The target is a bacterial ArsC family reductase: MAITLYGIKNCDTIKKARKWLDEAGIDYRFHDHRADGLNPDDLDSWLAKLGWEALLNSRGTTFRALPDEAKQGLDTAKARALLLENPAMIKRPLLDRDGELTLGFKADHYQSLFSR

The starting binder is an antibody Fv: VH: QVQLVQSGAEVKKPGASVKVSCKASGYDFEDNATNWVRQAPGQGLEWMGWILVPYGKTDYAQKVQGRVTMTADTSTSTAYMDLRSLRSDDTAVYYCARQDDFDYDSFIDVWGQGTTVTVSS VL: DIVMTQTPLSLSVTPGQPASISCKSSQSVLDRFGNSWLYWYLQKPGQPPQLLIYEASNRFSGVPDRFSGSGSGTDFTLKISRVEAEDVGIYYCMQDYQTRLTFGQGTKVEIK

The two are predicted to dock like this:
Amino acid sequence: MAITLYGIKNCDTIKKARKWLDEAGIDYRFHDHRADGLNPDDLDSWLAKLGWEALLNSRGTTFRALPDEAKQGLDTAKARALLLENPAMIKRPLLDRDGELTLGFKADHYQSLFSR
Amino acid sequence: QVQLVQSGAEVKKPGASVKVSCKASGYDFEDNATNWVRQAPGQGLEWMGWILVPYGKTDYAQKVQGRVTMTADTSTSTAYMDLRSLRSDDTAVYYCARQDDFDYDSFIDVWGQGTTVTVSS
Amino acid sequence: DIVMTQTPLSLSVTPGQPASISCKSSQSVLDRFGNSWLYWYLQKPGQPPQLLIYEASNRFSGVPDRFSGSGSGTDFTLKISRVEAEDVGIYYCMQDYQTRLTFGQGTKVEIK
């Protein structure tokens, strides 16, 4: 089973998710969008599975820094362009378990995903 | 521990300038926004502006637009607020505050101790 | 700018009794994704403000469960189910929906 955790390494929620995975003995790869880049094919797959509304973080400073025009009339194509240019707007963590995607981190949810 | 430590109290005359510093520790300063909020004696909180450190962008409250400059030095993890052309109604306690928005939620969670600026003739 | 209006501006409460503070925004602070950009702060005497409630209804870490927030859009309420002596101070609502943050006028809560 290929397990990848995506995000930005200095984010508090990423640190919590990684701590949980490490303590649970889960073998995973961490992918930092800033350091490792963003693969457009991966982004297209995530948009198809989750939708742009679920994937785009509109609550952070990156989105707030955008011109008002860029925030108007959002759709999948416009969100894709924004996310490629600004990977920090991708909600994090994103957990990929052989193509099964989970957004966000809650310990109880991860416990149910990795039930033993 | 996450901490914001501000420079000491200032006494200024009308027409002068003041520059307040806010040194951050215990978090990645370069990845967060810093807000400035002031409080005149016996009054409520008044947002003055913010700097989006990762992007170098600022926005200022209309009341202080043109008189304030907010900057950041990532090498020292220090934010600065420079308020010019001081007037007596600028007498206030000035706070810096971290906006934590790398997580799923966004909120102002950590405040500096405050810097008293007194403007008197 | 979004104007935040608090009522009452002052509140005197017997210890152990409930308190309720209203905050109304001049325009909706609910975004298209269902997030309410409404926050509650407490400023105790001689201290900087401290966060109580974020996004209208979520208690910040370490905040006692006697504090609760509710509301959506333009009308918001902070409730304290049983006021304690340590709850004395000035309560502020704050909106962070637009790039320019604004605070309500404050509600002074006193024990009497």

The site centres on target residues Asn57 to Ala65, a loop and helix presenting Arg59, Thr61 and Arg64. Nearby lie the basic Arg34, Lys91 and Arg92 and the acidic Asp12. Antibody residues are marked HC (heavy chain) or LC (light chain) and numbered sequentially along each chain; unmarked residues belong to the target. Nothing here has been assayed, and all structures and effects on binding are a model's predictions.

Each mutant is built on and compared with the reference, the best design so far, beginning with the starting Fv.

## Mutant 1

The edits are HC lysine 57 to isoleucine, HC aspartate 103 to threonine, LC arginine 32 to isoleucine and LC asparagine 35 to glutamine. HC Lys57, HC Asp103 and LC Asn35 hydrogen-bond to the Ala65 backbone, Thr13 and Arg59 respectively, while LC Arg32 grazes Trp52 and Leu74.

The mutant is inferior by the score and is dropped. The model cannot place it reliably, so no contacts explain the result.

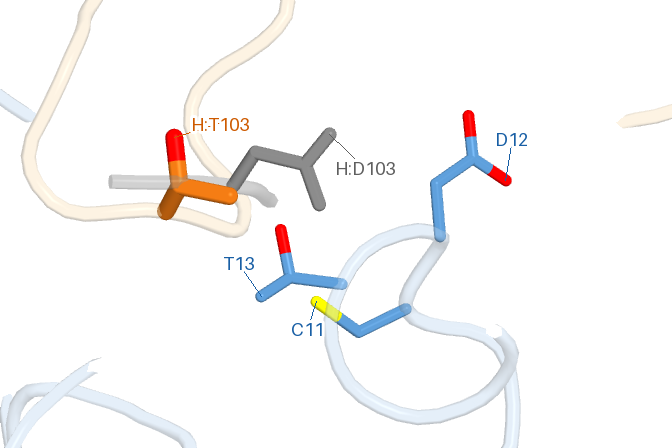
HC aspartate 103 to threonine, with the old side chain gray, the new one orange, and target Cys11, Asp12 and Thr13 blue. The close-ups each come from a single predicted structure, whose polar contacts are dashed; the discussion ignores those that don't recur across predictions.

## Mutant 2

HC aspartate 105 to serine and LC asparagine 35 to tyrosine alter two partners of Arg59, one salt-bridged and one hydrogen-bonded. HC proline 54 to leucine and LC tyrosine 97 to leucine change residues without stable target contacts.

By the score this combination is superior, and it becomes the reference. LC Tyr35 lies against Arg59, HC Ser105 brushes it, and HC Leu54 brushes Arg34. Elsewhere, HC Asp28 gains a salt bridge to Arg34 and the HC Gly26 backbone bonds to Lys15. An aromatic ring may suit arginine's flat, charged group, but no edit is tested alone.

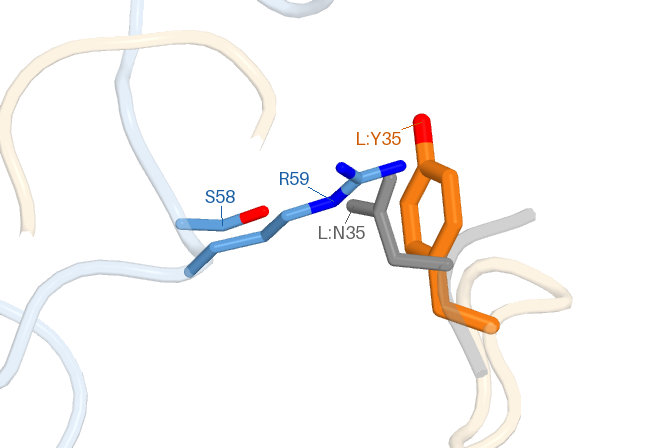
LC asparagine 35 to tyrosine, beside target Ser58 and Arg59.

## Mutant 3

A single edit, HC aspartate 31 to glutamate, lengthens a side chain salt-bridged to Arg34.

The result is superior by the score, and the edit is kept. HC Glu31 pairs with both Arg34 and Arg92 and rests against Ile8 and Ala88. The extra methylene probably makes both arginines easier to engage while adding nonpolar contact.

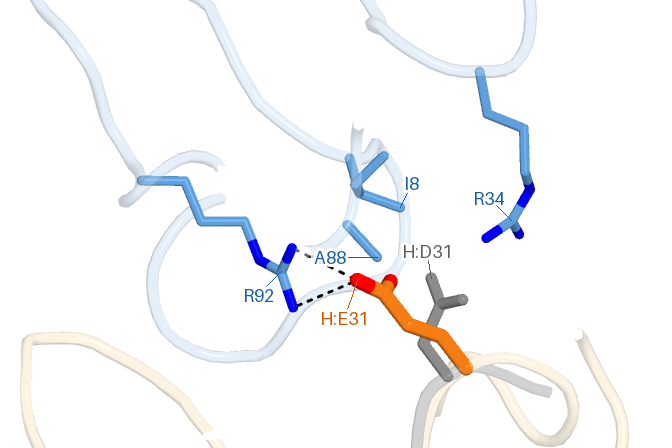
HC aspartate 31 to glutamate, among target Ile8, Arg34, Ala88 and Arg92.

## Mutant 4

This mutant takes HC lysine 57 to tyrosine, HC serine 105 to tyrosine, HC serine 106 to glutamine and LC glutamate 55 to tyrosine. The lysine bonds to the Ala65 backbone. The other three contact Arg59, the glutamate through a salt bridge.

It is far inferior by the score, so the reference stands. No dependable binding geometry emerges. Crowding Arg59 while removing its countercharge is a possible cause.

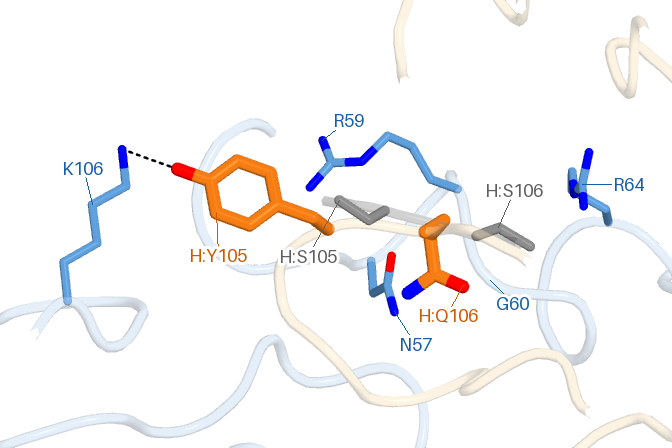
HC serine 106 to glutamine and HC serine 105 to tyrosine, near target Arg59, Gly60 and Arg64.

## Mutant 5

HC serine 106 to lysine replaces a small residue that sits against Arg59 and hydrogen-bonds to its backbone.

Far inferior by the score, the mutant is discarded. HC Lys106 puts a positive charge near Arg64, so repulsion and the lost hydrogen bond are likely reasons.

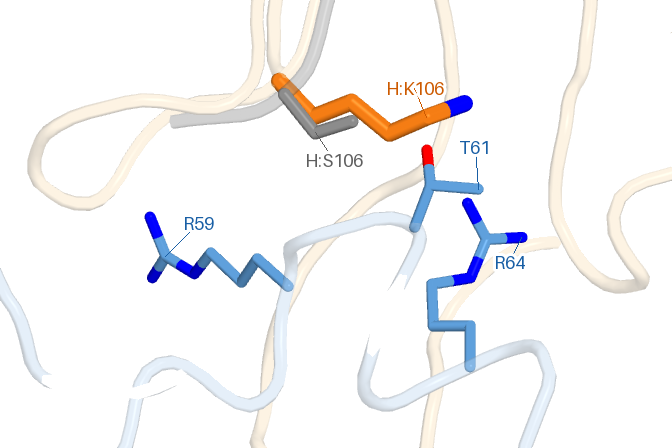
HC serine 106 to lysine, with target Arg59, Thr61 and Arg64.

## Mutant 6

Here the edits are HC arginine 98 to lysine, HC aspartate 103 to isoleucine, HC tyrosine 104 to phenylalanine and LC tyrosine 35 to phenylalanine. In order, the old residues pair with Asp12, graze Thr13, contact Arg59 and Lys91, and lean on Arg59.

This set is far inferior by the score and goes no further. HC Ile103 meets Lys91 and LC Phe35 stays on Arg59, but HC Lys98 loses the Asp12 salt bridge and HC Phe104 only skims Arg59. The lost bridge may matter, though the edits cannot be separated.

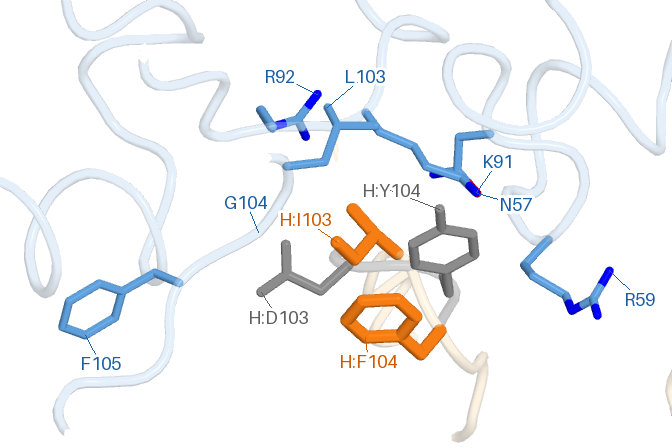
HC tyrosine 104 to phenylalanine and HC aspartate 103 to isoleucine, near target Arg59, Lys91 and Leu103.

## Mutant 7

HC aspartate 103 to tyrosine accompanies LC aspartate 96 to glutamate. The first aspartate lightly touches Thr13; the second holds Arg64 by a salt bridge and a backbone hydrogen bond.

The pair is far inferior by the score, and neither is kept. HC Tyr103 contacts Thr13 and Gly104, while LC Glu96 retains only the salt bridge. Either larger side chain may displace its loop.

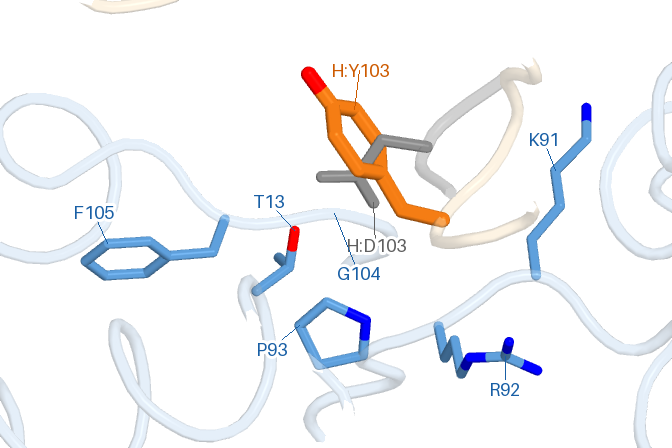
HC aspartate 103 to tyrosine, with target Thr13, Lys91, Arg92 and Gly104.

## Mutant 8

The edits are HC phenylalanine 102 to valine and HC tyrosine 104 to glycine. The first ring rests on Cys11 and Arg92, the second on Lys91.

The reference stays, as the mutant is inferior by the score. HC Val102 merely brushes Thr13 and Asn57, and HC Gly104 keeps just a backbone bond to Arg59. Lost ring packing is the probable cost.

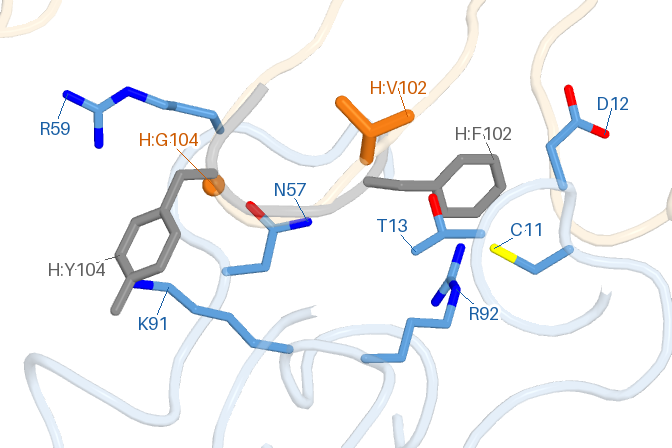
HC tyrosine 104 to glycine and HC phenylalanine 102 to valine, near target Cys11, Arg59, Lys91 and Arg92.

## Mutant 9

HC phenylalanine 102 to isoleucine changes the ring on Cys11 and Arg92. HC serine 106 to aspartate and LC tyrosine 35 to aspartate change two neighbours of Arg59.

By the score the mutant is far inferior, and it is set aside. HC Asp106 bridges to Arg64 and LC Asp35 to Arg59, but HC Ile102 makes only glancing contact and HC Asp101 loses a hydrogen bond to Thr61. Added charge pairs apparently cannot offset the disturbed fit.

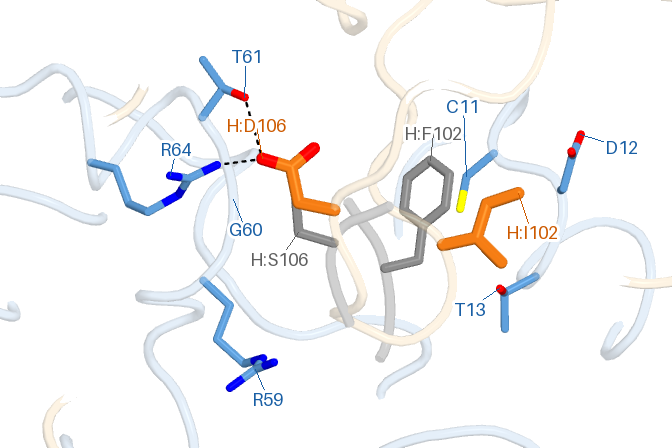
HC phenylalanine 102 to isoleucine and HC serine 106 to aspartate, with target Cys11, Arg59, Thr61 and Arg64.

## Mutant 10

This mutant combines HC tyrosine 27 to valine, HC leucine 54 to histidine and LC phenylalanine 33 to tyrosine. The HC Tyr27 backbone bonds to Asn10, HC Leu54 grazes Arg34 and Ala88, and LC Phe33 lies on Ser58 and Phe63.

It proves inferior by the score and is dropped. HC Val27 meets Asp12 and HC His54 bonds to Arg34, but LC Tyr33 makes little contact. The salt bridges from HC Asp28 to Arg34 and HC Glu31 to Arg92 disappear, perhaps outweighing the gains.

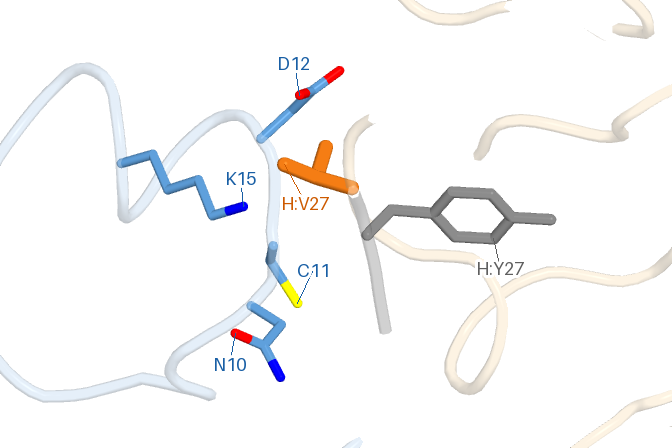
HC tyrosine 27 to valine, beside target Asn10, Asp12 and Lys15.

## Mutant 11

The edits are HC glutamate 31 to aspartate, HC alanine 33 to leucine and HC aspartate 101 to threonine. The glutamate spans Arg34 and Arg92, the alanine touches Thr61, and HC Asp101 hydrogen-bonds to Asn57 and Thr61.

Inferior by the score, this set is not retained. HC Asp31 reaches both arginines here but leaves Ile8 and Ala88. HC Leu33 and HC Thr101 touch Thr61 without hydrogen-bonding to it. Lost packing and lost polar contacts could both contribute.

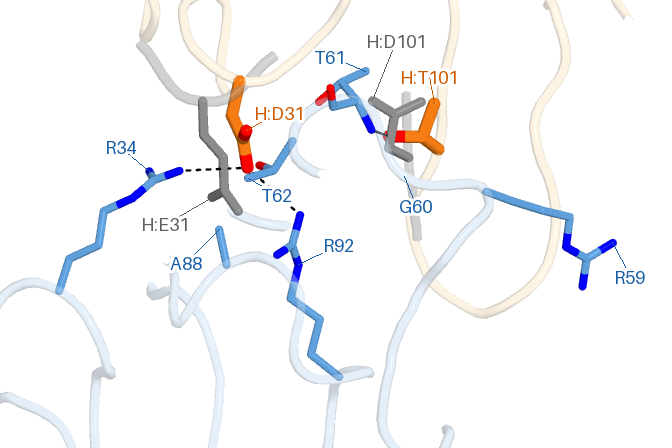
HC glutamate 31 to aspartate and HC aspartate 101 to threonine, with target Arg34, Thr61 and Arg92.

## Mutant 12

HC aspartate 101 to valine changes the same partner of Thr61. With it come three reversions: HC glutamate 31 to aspartate, by Arg34 and Arg92, and HC serine 105 to aspartate and LC tyrosine 35 to asparagine, both by Arg59.

The mutant is far inferior by the score, leaving the reference unchanged. The original bonds to Arg59 return, but HC Asp31 misses Arg92 and HC Val101 contacts only Gly60. Valine's side chain cannot hydrogen-bond to Thr61, which plausibly adds to the cost of undoing earlier edits.

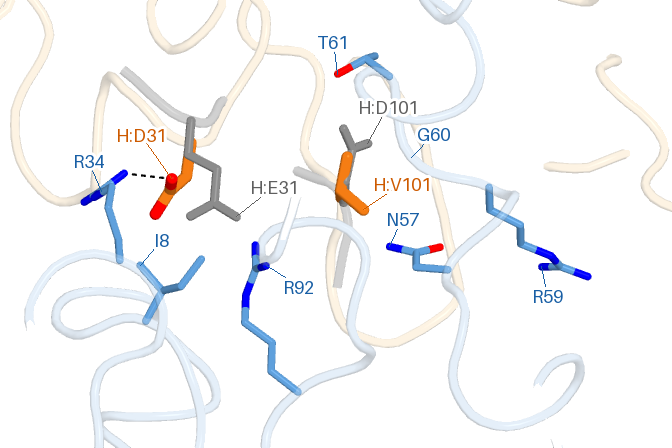
HC aspartate 101 to valine and HC glutamate 31 to aspartate, near target Arg34, Gly60, Thr61 and Arg92.

## Mutant 13

HC tyrosine 104 to phenylalanine is paired with LC threonine 99 to leucine. The tyrosine rests on Lys91 and bonds through its backbone to Arg59; the threonine touches Arg64.

This pair is superior by the score and is carried forward. HC Phe104 gives up that bond but nestles against Lys91, Leu103 and Gly104, while LC Leu99 covers Thr61, Arg64 and Ala65. Broader nonpolar contact probably helps. HC Phe104 also appears in mutant 6, so its value may depend on the accompanying edits.

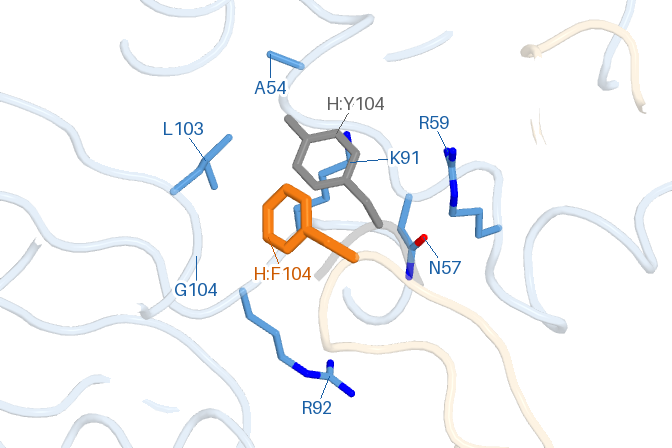
HC tyrosine 104 to phenylalanine, among target Arg59, Lys91, Leu103 and Gly104.

## Mutant 14

The edits are HC aspartate 28 to phenylalanine, HC tyrosine 55 to histidine and LC leucine 97 to aspartate. HC Asp28 contacts Ile8 and Asn10 and pairs with Arg34, HC Tyr55 contacts Thr62 and Asn86, and LC Leu97 skims Arg64.

The outcome is far inferior by the score, and the reference holds. HC His55 and LC Asp97 largely preserve the old contacts. HC Phe28 touches Arg34 without a salt bridge, and HC Glu31 loses Ile8 and Arg92, suggesting that this acidic patch matters.

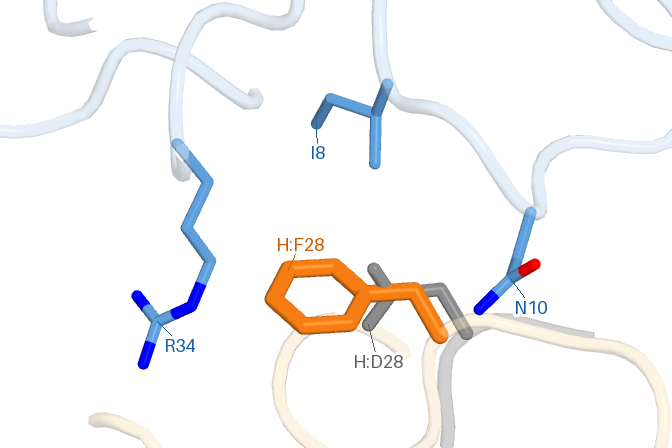
HC aspartate 28 to phenylalanine, with target Ile8, Asn10 and Arg34.

## Mutant 15

HC tyrosine 55 to leucine replaces the ring that touches Thr62 and hydrogen-bonds to Asn86. LC alanine 56 to valine and LC leucine 101 to alanine involve no persistent target contact.

Superior by the score, the mutant becomes the reference. HC Leu55 lies against Thr62 and Ala65, HC Leu54 reaches Thr62, and HC Lys57 regains its bond to the Ala65 backbone. Leucine may fit this helix face better, although the LC edits, still out of contact, could act indirectly.

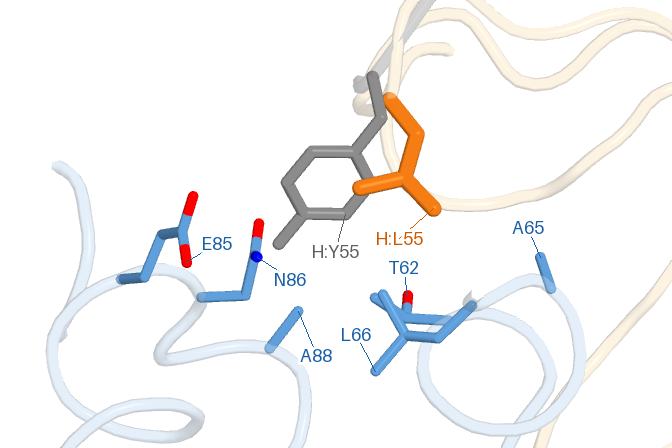
HC tyrosine 55 to leucine, beside target Thr62, Ala65 and Asn86.

## Mutant 16

This mutant takes HC glutamine 99 to methionine, HC phenylalanine 107 to valine and LC leucine 30 to glutamine. Only HC Gln99 has a steady target contact, with Thr61.

It is superior by the score, and all three edits are kept. HC Met99 stays on Thr61 and the other two remain off the target. New backbone hydrogen bonds link HC Asp103 and HC Ser106 to Arg59, and HC Phe104 to Asn57. The loop may settle differently, though no single edit can be credited.

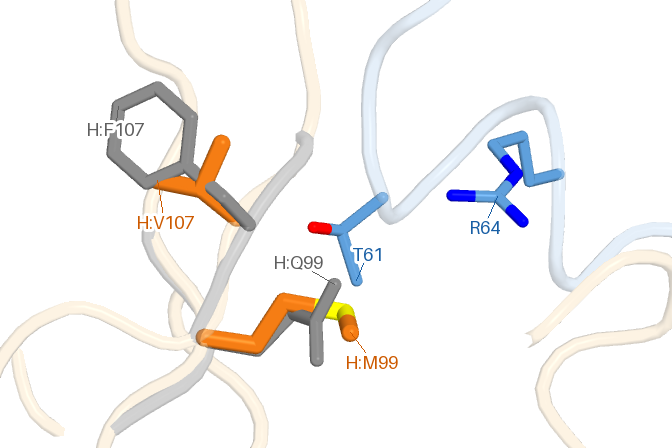
HC glutamine 99 to methionine and HC phenylalanine 107 to valine, with target Thr61 and Arg64.

## The resulting design

Mutant 16 is the overall best, far superior to the start by the score, with a confidently predicted interface. It also carries the edits of mutants 2, 3, 13 and 15.

Its sequence is: VH: QVQLVQSGAEVKKPGASVKVSCKASGYDFEENATNWVRQAPGQGLEWMGWILVLLGKTDYAQKVQGRVTMTADTSTSTAYMDLRSLRSDDTAVYYCARMDDFDFSSVIDVWGQGTTVTVSS VL: DIVMTQTPLSLSVTPGQPASISCKSSQSVQDRFGYSWLYWYLQKPGQPPQLLIYEVSNRFSGVPDRFSGSGSGTDFTLKISRVEAEDVGIYYCMQDLQLRATFGQGTKVEIK

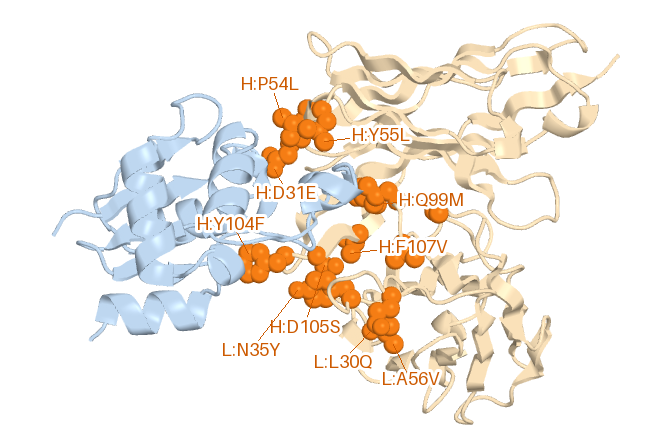
The final complex, with the target pale blue, the binder pale orange and side chains that differ from the start as orange spheres.

## What the target wants

The predictions favor well-placed acids facing the target's arginines: HC Asp28 at Arg34, HC Glu31 between Arg34 and Arg92, LC Glu55 at Arg59 and LC Asp96 at Arg64. Of all the retained edits, only HC Glu31 is tested alone. Around the central loop, they favor the hydrogen bonds of HC Asp101 and the small HC Ser106, while HC Arg98 supplies a countercharge for Asp12.

Packing surrounds these polar contacts. The favored designs have aromatic rings at LC 35 and LC 37 against Arg59 and at HC 104 against Lys91, and leucines at HC 54, HC 55 and LC 99 along the helix. They also retain HC Phe102, although it is not among the final model's main contacts.

The clearest thing to avoid is lysine at HC 106, beside Arg64. With less certainty, because the edits come in groups, the predictions disfavor other replacements for that serine, removing the acids at HC 28, HC 101 or HC 103, and stripping the rings from HC 102 and HC 104. They favor preserving the existing packing and hydrogen bonds over adding salt bridges at their expense.